Designing a minibinder against a Mesorhizobium chagasin domain protein

The target is the proteinase inhibitor I42 chagasin domain-containing protein from an unclassified Mesorhizobium.

Target sequence: MANPSSAQAPTATDSEFLVSVTEADGATHVRPSNIVPLIPDSACFEWRVRLAQGDRLVSVTEVFALPAEPRQWGGIDGNEYSLSKLSGDRRVSETTMFYKPQDGWISHGWCMAEGDPIGPYSIKVLVGDRLVHKFDFSVENAPASSKR

Starting binder sequence: MIPLFEYMGEAALLENKLQEELTKLVLKMMKMSKEELEELKEEFEKLADEIPDDVKDELEKIYKKYYKIVVDVVDEFIEEYN

The two are predicted to dock like this:
């Protein structure tokens, strides 16, 4: 019987947290950061983790915790077939995926929407049952000059 | 919160949809016999040759990458039957 289960519980050799903002003219600016401006539909982020164990298939769980319930969870609310589950208070999303890493890299991301809370956010990345990295970041009100 | 791919162009939407499809397919592979896995492998090897000529080059690359990933994953499952 085939059982590629969790694969080995690999160690992260590298990580990135990238924040992007798309301006009114359509230009998108991406930079490493741990601060995401609350600019609905324009500010997004993507975490990336590089695994030591090569590119064999892995089970990846994203545990994404918000400081408060957001107005909506896109891709989850109203979707019976979602790979994501919400905590009872709807502050935490748990998404389990199977990845074939690309040069060791795995990644996932989200965009800000109206009604998303200000405050501290976290994303735990588990491969199999092992925590390989945790990203701590903040969502803050957009600066008055966010267009620069 | 909105998944990243919902604000991306056509290629990003396809890439994320195929990642979801891979996850669903892996869950099915865990319950397949070796014979079923071999049939699945042959099916996906054939699909790479059947991509319509009018598919945009960037989308064609995404499909071909996905089909190769599926074949490689199926091979990992078949190896576990040793």
């Amino acid at each position: 019987m085939a059982n590629p289960s969790s694969a080995q519980a690999p160690t992260a050799t590298d990580s990135e947290f990238l924040v992007s903002v798309t301006e009114a003219d359509g230009a998108t600016h991406v930079r490493p950061s741990n601060i995401v401006p609350l600019i609905p539909d324009s500010a997004c982020f993507e975490w990336r983790v590089r695994l030591a164990q090569g590119d064999r298939l892995v089970s990846v769980t994203e545990v994404f915790a918000l400081p408060a319930e957001p107005r909506q969870w896109g891709g989850i609310d109203g979707n019976e077939y979602s790979l994501s589950k919400l905590s009872g208070d709807r502050r935490v999303s748990e998404t389990t995926m199977f990845y074939k890493p690309q040069d060791g890299w795995i990644s996932h991301g989200w965009c800000m929407a109206e009604g998303d809370p200000i405050g501290p956010y976290s994303i735990k990345v588990l491969v199999g049952d092992r925590l390989v990295h945790k990203f701590d970041f903040s969502v803050e009100n957009a600066p008055a000059s966010s267009k620069r | 919160m909105i998944p990243l791919f919902e604000y991306m162009g056509e290629a990003a939407l396809l890439e994320n949809k195929l990642q979801e499809e891979l996850t669903k397919l892996v869950l099915k592979m865990m319950k397949m016999s070796k014979e079923e896995l071999e049939e699945l492998k042959e099916e996906f090897e054939k699909l790479a040759d059947e991509i319509p000529d009018d598919v945009k080059d960037e989308l064609e690359k995404i499909y071909k990458k996905y089909y190769k990933i599926v074949v490689d994953v199926v091979d990992e499952f078949i190896e576990e039957y040793n």

All structures and effects on binding here are computed rather than measured, and reflect how a structure prediction model judges the interface.

Mutant 1. What happens when the binder takes Q19Y, V73F and E76V together? Its Gln19 hydrogen-bonds to the backbone of target Phe98, its Val73 touches target Leu57, and its Glu76 forms a salt bridge with target Lys100. Result: The modelled interaction gets far weaker, and the starting design stays. The mutant cannot be placed reliably on the target, so contacts cannot show which mutation is responsible.

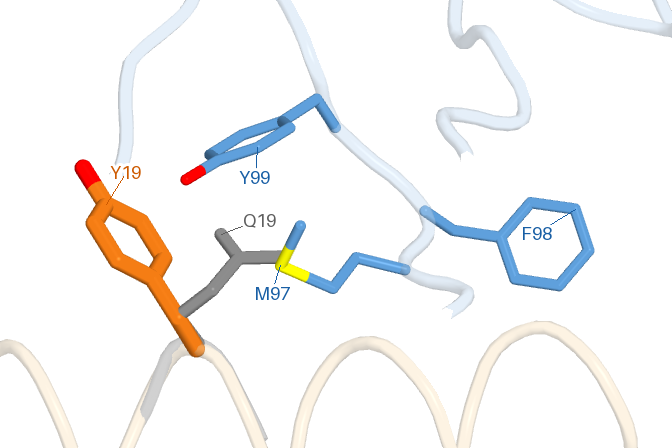
Q19Y, overlaid on the starting pose near target Met97, Phe98 and Tyr99, with the old side chain gray, the new one orange and target residues blue. The close-ups each come from a single predicted structure, whose polar contacts are dashed; some don't hold up in repeat predictions, and the text doesn't count them.

Mutant 2. What does L4Y do in the binder's N-terminal loop? Leu4 lies against target Cys44, Glu46, Gly109 and Trp110. Result: The modelled interaction gets stronger, and L4Y is carried forward. Tyrosine keeps these contacts and also reaches target Phe45, which suggests that its larger ring covers this patch more fully.

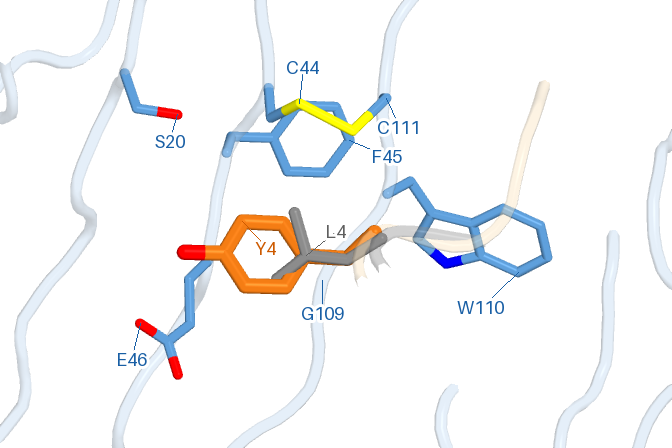
L4Y beside target Cys44, Phe45, Glu46, Gly109 and Trp110.

Mutant 3. How does T23N fare in the binder's first helix? Thr23 touches target Leu83 and Met97 and hydrogen-bonds to the backbone of target Phe98. Result: The modelled interaction is weaker than in the best design so far, so threonine stays. Asparagine preserves the hydrogen bond but loses Met97, perhaps because it lacks threonine's methyl group.

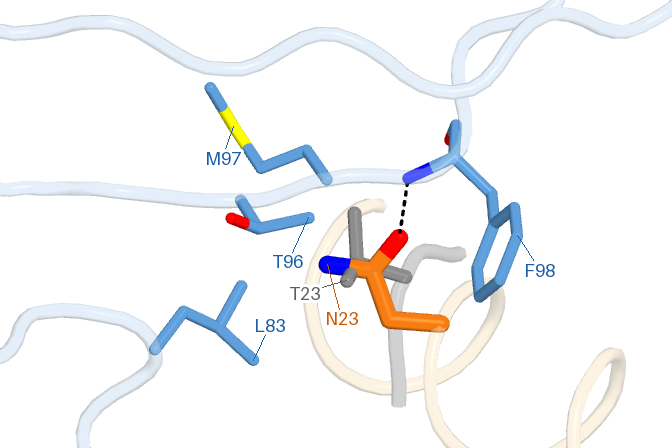
T23N beside target Leu83, Met97 and Phe98.

Mutant 4. What follows from E76W in the binder's third helix? Glu76 rests against target Arg56 and Leu57, hydrogen-bonds to the latter's backbone and pairs with target Lys100. Result: A much weaker modelled interaction rules it out. Tryptophan still touches Arg56 and Leu57, but the hydrogen bond and salt bridge vanish, as does the bridge from binder Glu79 to Arg56. Bulk apparently cannot replace these polar links.

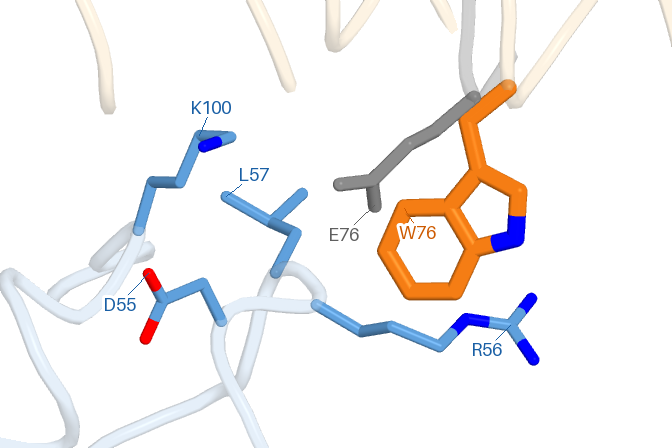
E76W beside target Arg56, Leu57 and Lys100.

Mutant 5. What if Q19G removes a side chain from the binder's first helix? Gln19 leans on target Tyr99 and hydrogen-bonds to the backbone of target Phe98. Result: The modelled interaction weakens, and Gln19 is retained. Glycine makes no lasting contact with the target. The lost contacts probably explain the drop, though glycine may also loosen the helix.

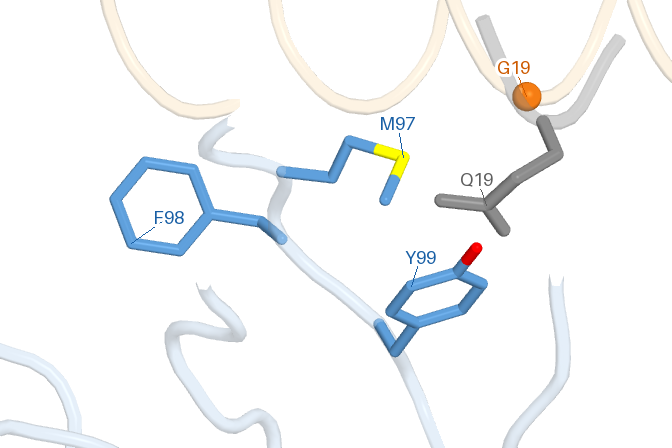
Q19G beside target Met97, Phe98 and Tyr99.

Mutant 6. How does the binder's third helix respond to V73Q? Val73 sits against target Leu57 and Lys100. Result: The modelled interaction becomes far weaker, so valine stays. Glutamine touches Leu57 but not Lys100, and binder Val26 and Glu76 both lose Leu57, although new contacts appear with target Met97 and Arg56. A longer, polar side chain seems to disturb the close fit around that leucine.

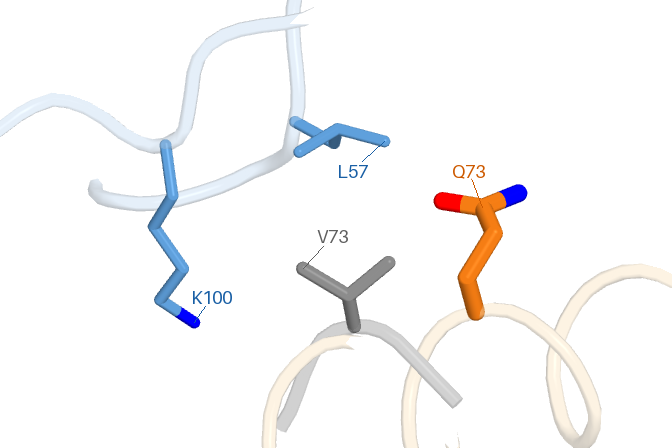
V73Q beside target Leu57 and Lys100.

Mutant 7. What about E76Q, which keeps the shape and removes the charge? Binder Glu76 contacts target Arg56, Leu57 and Lys100. Result: This mutant has a weaker modelled interaction and is set aside. Glutamine still touches Arg56 and hydrogen-bonds to the Leu57 backbone, but it cannot form the salt bridge with Lys100. That points to a role for the negative charge.

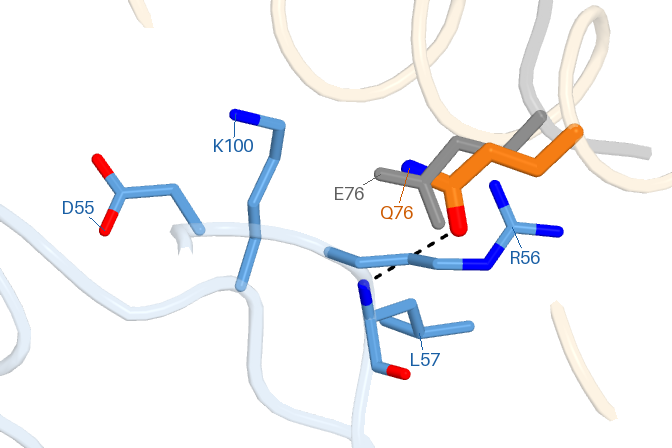
E76Q beside target Arg56, Leu57 and Lys100.

Mutant 8. What do M1Q, F5G and E20N do in combination? Binder Met1 occupies a target pocket lined by Phe45, Phe64, Leu66, Trp73, Trp110, Met112 and Asp116. Binder Phe5 has no stable target contact, and binder Glu20 touches target Leu83. Result: The modelled interaction strengthens, and all three mutations enter the best design so far. Gln1 adds a hydrogen bond to Asp116 but loses Phe45, Leu66 and Met112. Gly5 only grazes target Cys111, and Asn20 has no steady partner. Binder Tyr7 gains contacts with target Ser42, Cys44 and the Met112 backbone. The loop may be settling differently, but this mutant alone cannot assign the credit.

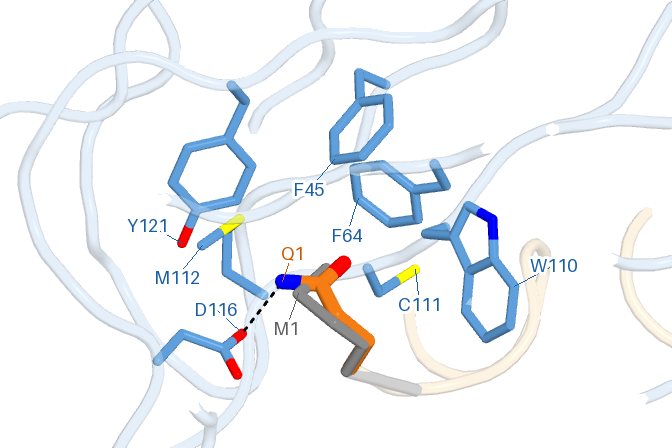
M1Q beside target Phe45, Phe64, Trp110, Met112 and Asp116.

Mutant 9. What is the effect of K24L in the binder's first helix? Lys24 touches target Tyr81. Result: The modelled interaction stays about the same, and the mutation is not kept. Leucine contacts target Leu83 instead, apparently trading one contact for another of similar value.

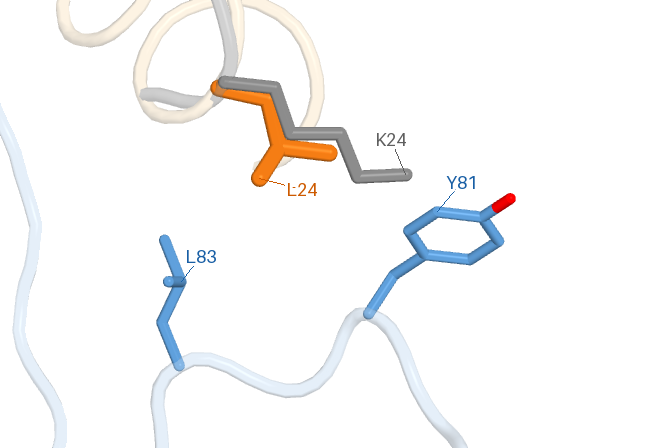
K24L beside target Tyr81 and Leu83.

Mutant 10. What happens when Q1M returns methionine to the binder's N-terminus? Gln1 touches target Phe64, Trp73 and Trp110, and its side chain hydrogen-bonds to target Asp116. Result: The modelled interaction gets stronger, making this the best design so far. Methionine gives up that bond but regains target Phe45, Leu66 and Met112, so filling the hydrophobic pocket seems to be worth more. The gain in mutant 8 therefore appears to come from F5G, E20N or both.

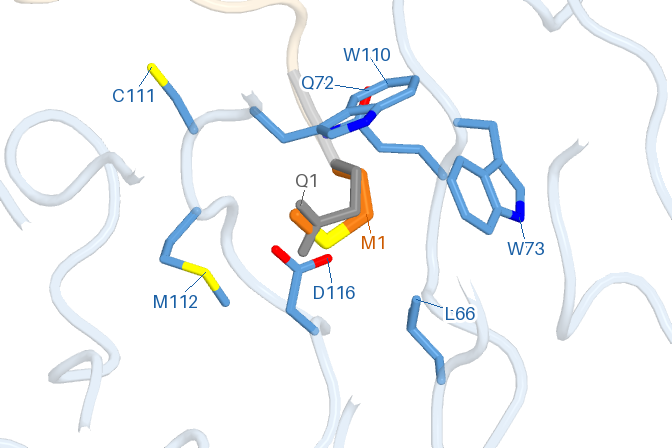
Q1M beside target Leu66, Trp73, Trp110, Met112 and Asp116.

Mutant 11. How does I2V fare one step along the binder's loop? Ile2 touches target Cys111 and Ala113, and shares a backbone hydrogen bond with Cys111. Result: Little changes in the modelled interaction, and Ile2 stays. Valine loses Ala113 but keeps both links to Cys111, suggesting that isoleucine's extra carbon contributes little.

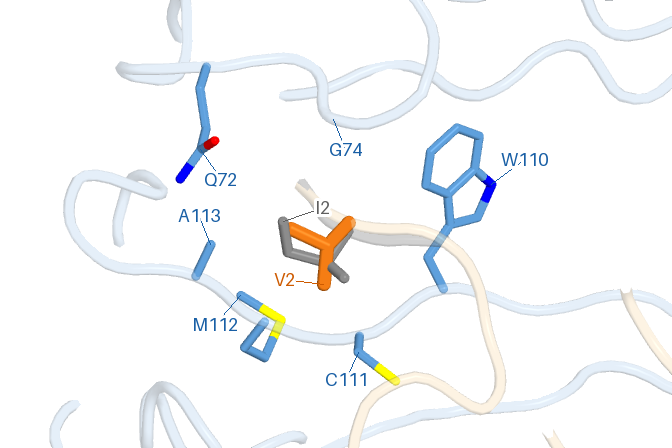
I2V beside target Cys111, Met112 and Ala113.

Mutant 12. What comes of combining M1Q, Y7L and Y66F? Binder Met1 fills its pocket, while binder Tyr7 touches target Asp41, Ser42, Cys44 and Cys111 and hydrogen-bonds with target Thr22, Asp41 and Met112. Binder Tyr66, in the third helix, has no lasting target contact. Result: The modelled interaction weakens, and none is kept. Gln1 again loses part of the pocket, Leu7 loses Ser42 and the hydrogen bonds, and Phe66 stays unengaged. Mutant 10 suggests that M1Q has a cost, but the effects of the other two cannot be separated.

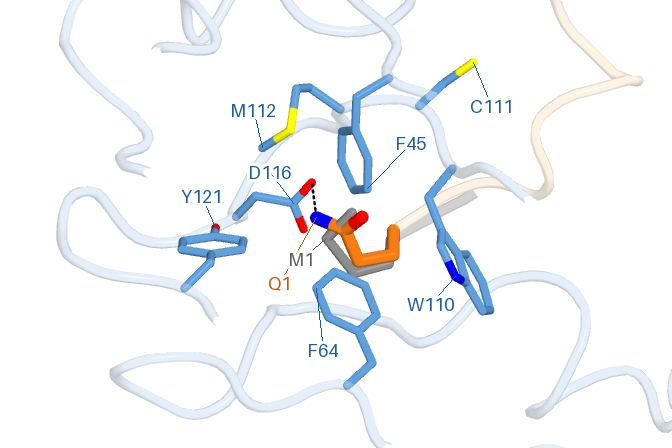
M1Q among target Phe45, Phe64, Trp110, Met112 and Asp116.

Mutant 13. What does E76Y, with its ring and hydroxyl, change? Binder Glu76 touches target Arg56, bonds to the backbone of target Leu57 and pairs with target Lys100. Result: The modelled interaction comes out weaker, so Glu76 remains. Tyrosine only brushes Arg56, and binder Glu79 loses its salt bridge there. Binder Asp72 replaces Val73 against Lys100, which apparently does not offset the missing charge pairs.

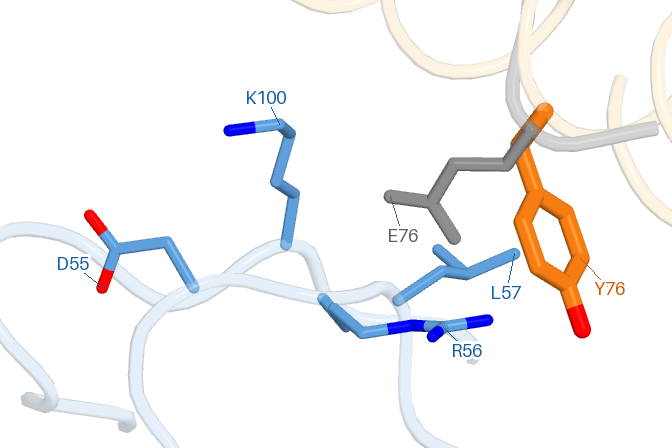
E76Y beside target Arg56, Leu57 and Lys100.

Mutant 14. How does a small amide, E76N, compare? The binder's glutamate spans target Arg56, Leu57 and Lys100. Result: Asparagine weakens the modelled interaction and is dropped. It holds no steady target contact, and the binder's Val73, Phe77 and Glu79 lose contacts too. Short and uncharged, it probably can neither reach the Leu57 backbone nor hold Lys100.

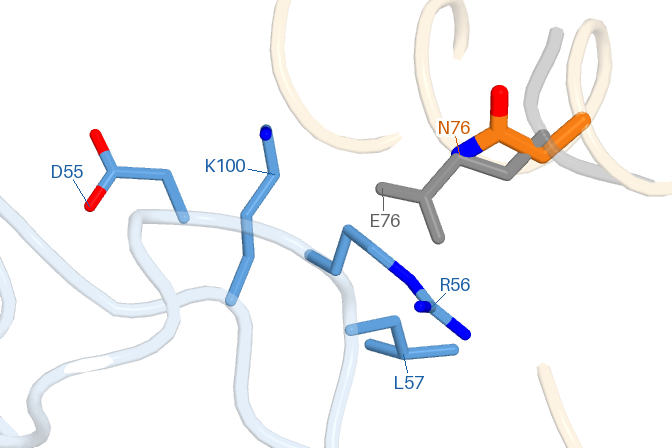
E76N beside target Arg56, Leu57 and Lys100.

Mutant 15. What happens when Q19E turns an amide into an acid? Binder Gln19 touches target Tyr99 and hydrogen-bonds to the backbone of target Phe98. Result: The modelled interaction gets far weaker, and glutamine stays. Glutamate loses the bond and scarcely meets Tyr99, while contacts shift in the binder's loop. A likely reason is that glutamine donates a hydrogen to a backbone carbonyl. Glycine simply lacks that donor, whereas glutamate also brings an unfavorable charge.

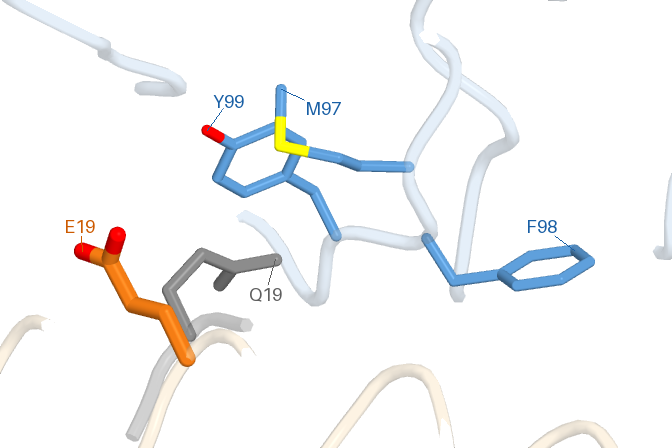
Q19E beside target Met97, Phe98 and Tyr99.

Mutant 16. What do I2K, T23I and E79L do together? Binder Ile2 touches target Cys111 and Ala113, binder Thr23 bonds to the backbone of target Phe98, and binder Glu79 pairs with target Arg56. Result: The modelled interaction is much weaker, and all three are discarded. No reliable bound structure emerges. The new side chains could not make Thr23's hydrogen bond or Glu79's salt bridge, but the cause remains unresolved.

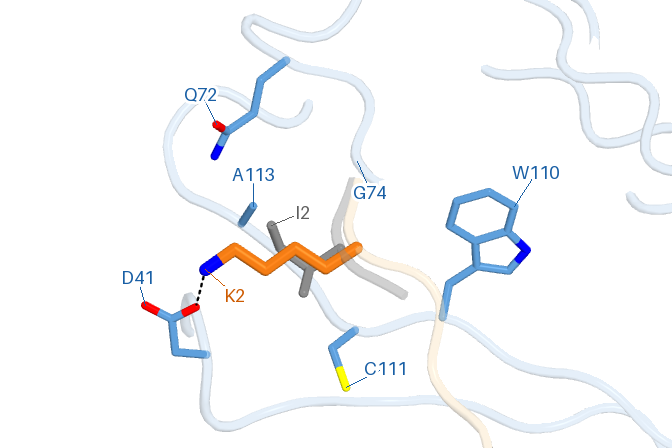
I2K beside target Trp110, Cys111 and Ala113.

Mutant 17. What does N20H do in the binder's first helix? Asn20 only skims target Leu83. Result: The modelled interaction is essentially unchanged, so Asn20 stays. Histidine touches target Tyr81 and Met97 and hydrogen-bonds to target His108. The contacts do not explain why these additions bring no gain.

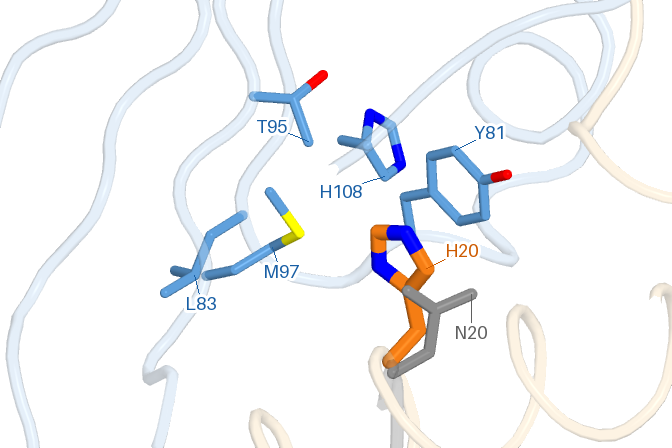
N20H beside target Tyr81, Leu83, Met97 and His108.

The best design overall is mutant 10, which differs from the start by L4Y, F5G and E20N. Its modelled interaction is far stronger than the starting design's, and its interface is predicted with confidence.

Final binder sequence: MIPYGEYMGEAALLENKLQNELTKLVLKMMKMSKEELEELKEEFEKLADEIPDDVKDELEKIYKKYYKIVVDVVDEFIEEYN

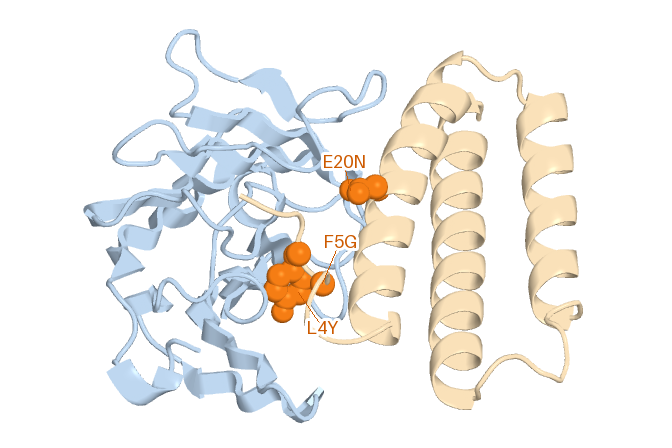
The final complex, with the target pale blue, the binder pale orange and side chains that differ from the start as orange spheres.

The predictions favor a binder whose N-terminal loop puts Met1 in the target's hydrophobic pocket and lays Tyr4 against target Phe45 and Trp110. Binder position 2 accepts isoleucine or valine. They also favor the binder's Gly5 and Asn20 as a pair, and its Tyr7 makes extensive contacts, though none of these three is shown to help on its own.

On the binder's helices, the predictions favor Gln19 and Thr23 as hydrogen-bond partners for the backbone of target Phe98, compact nonpolar Val73 against target Leu57, and negatively charged Glu76 beside target Lys100. Binder positions 20 and 24 tolerate some change. The modelled results argue against glutamine at binder position 1 or 73, glycine or glutamate at 19, asparagine at 23, and neutral amides or aromatic rings at 76.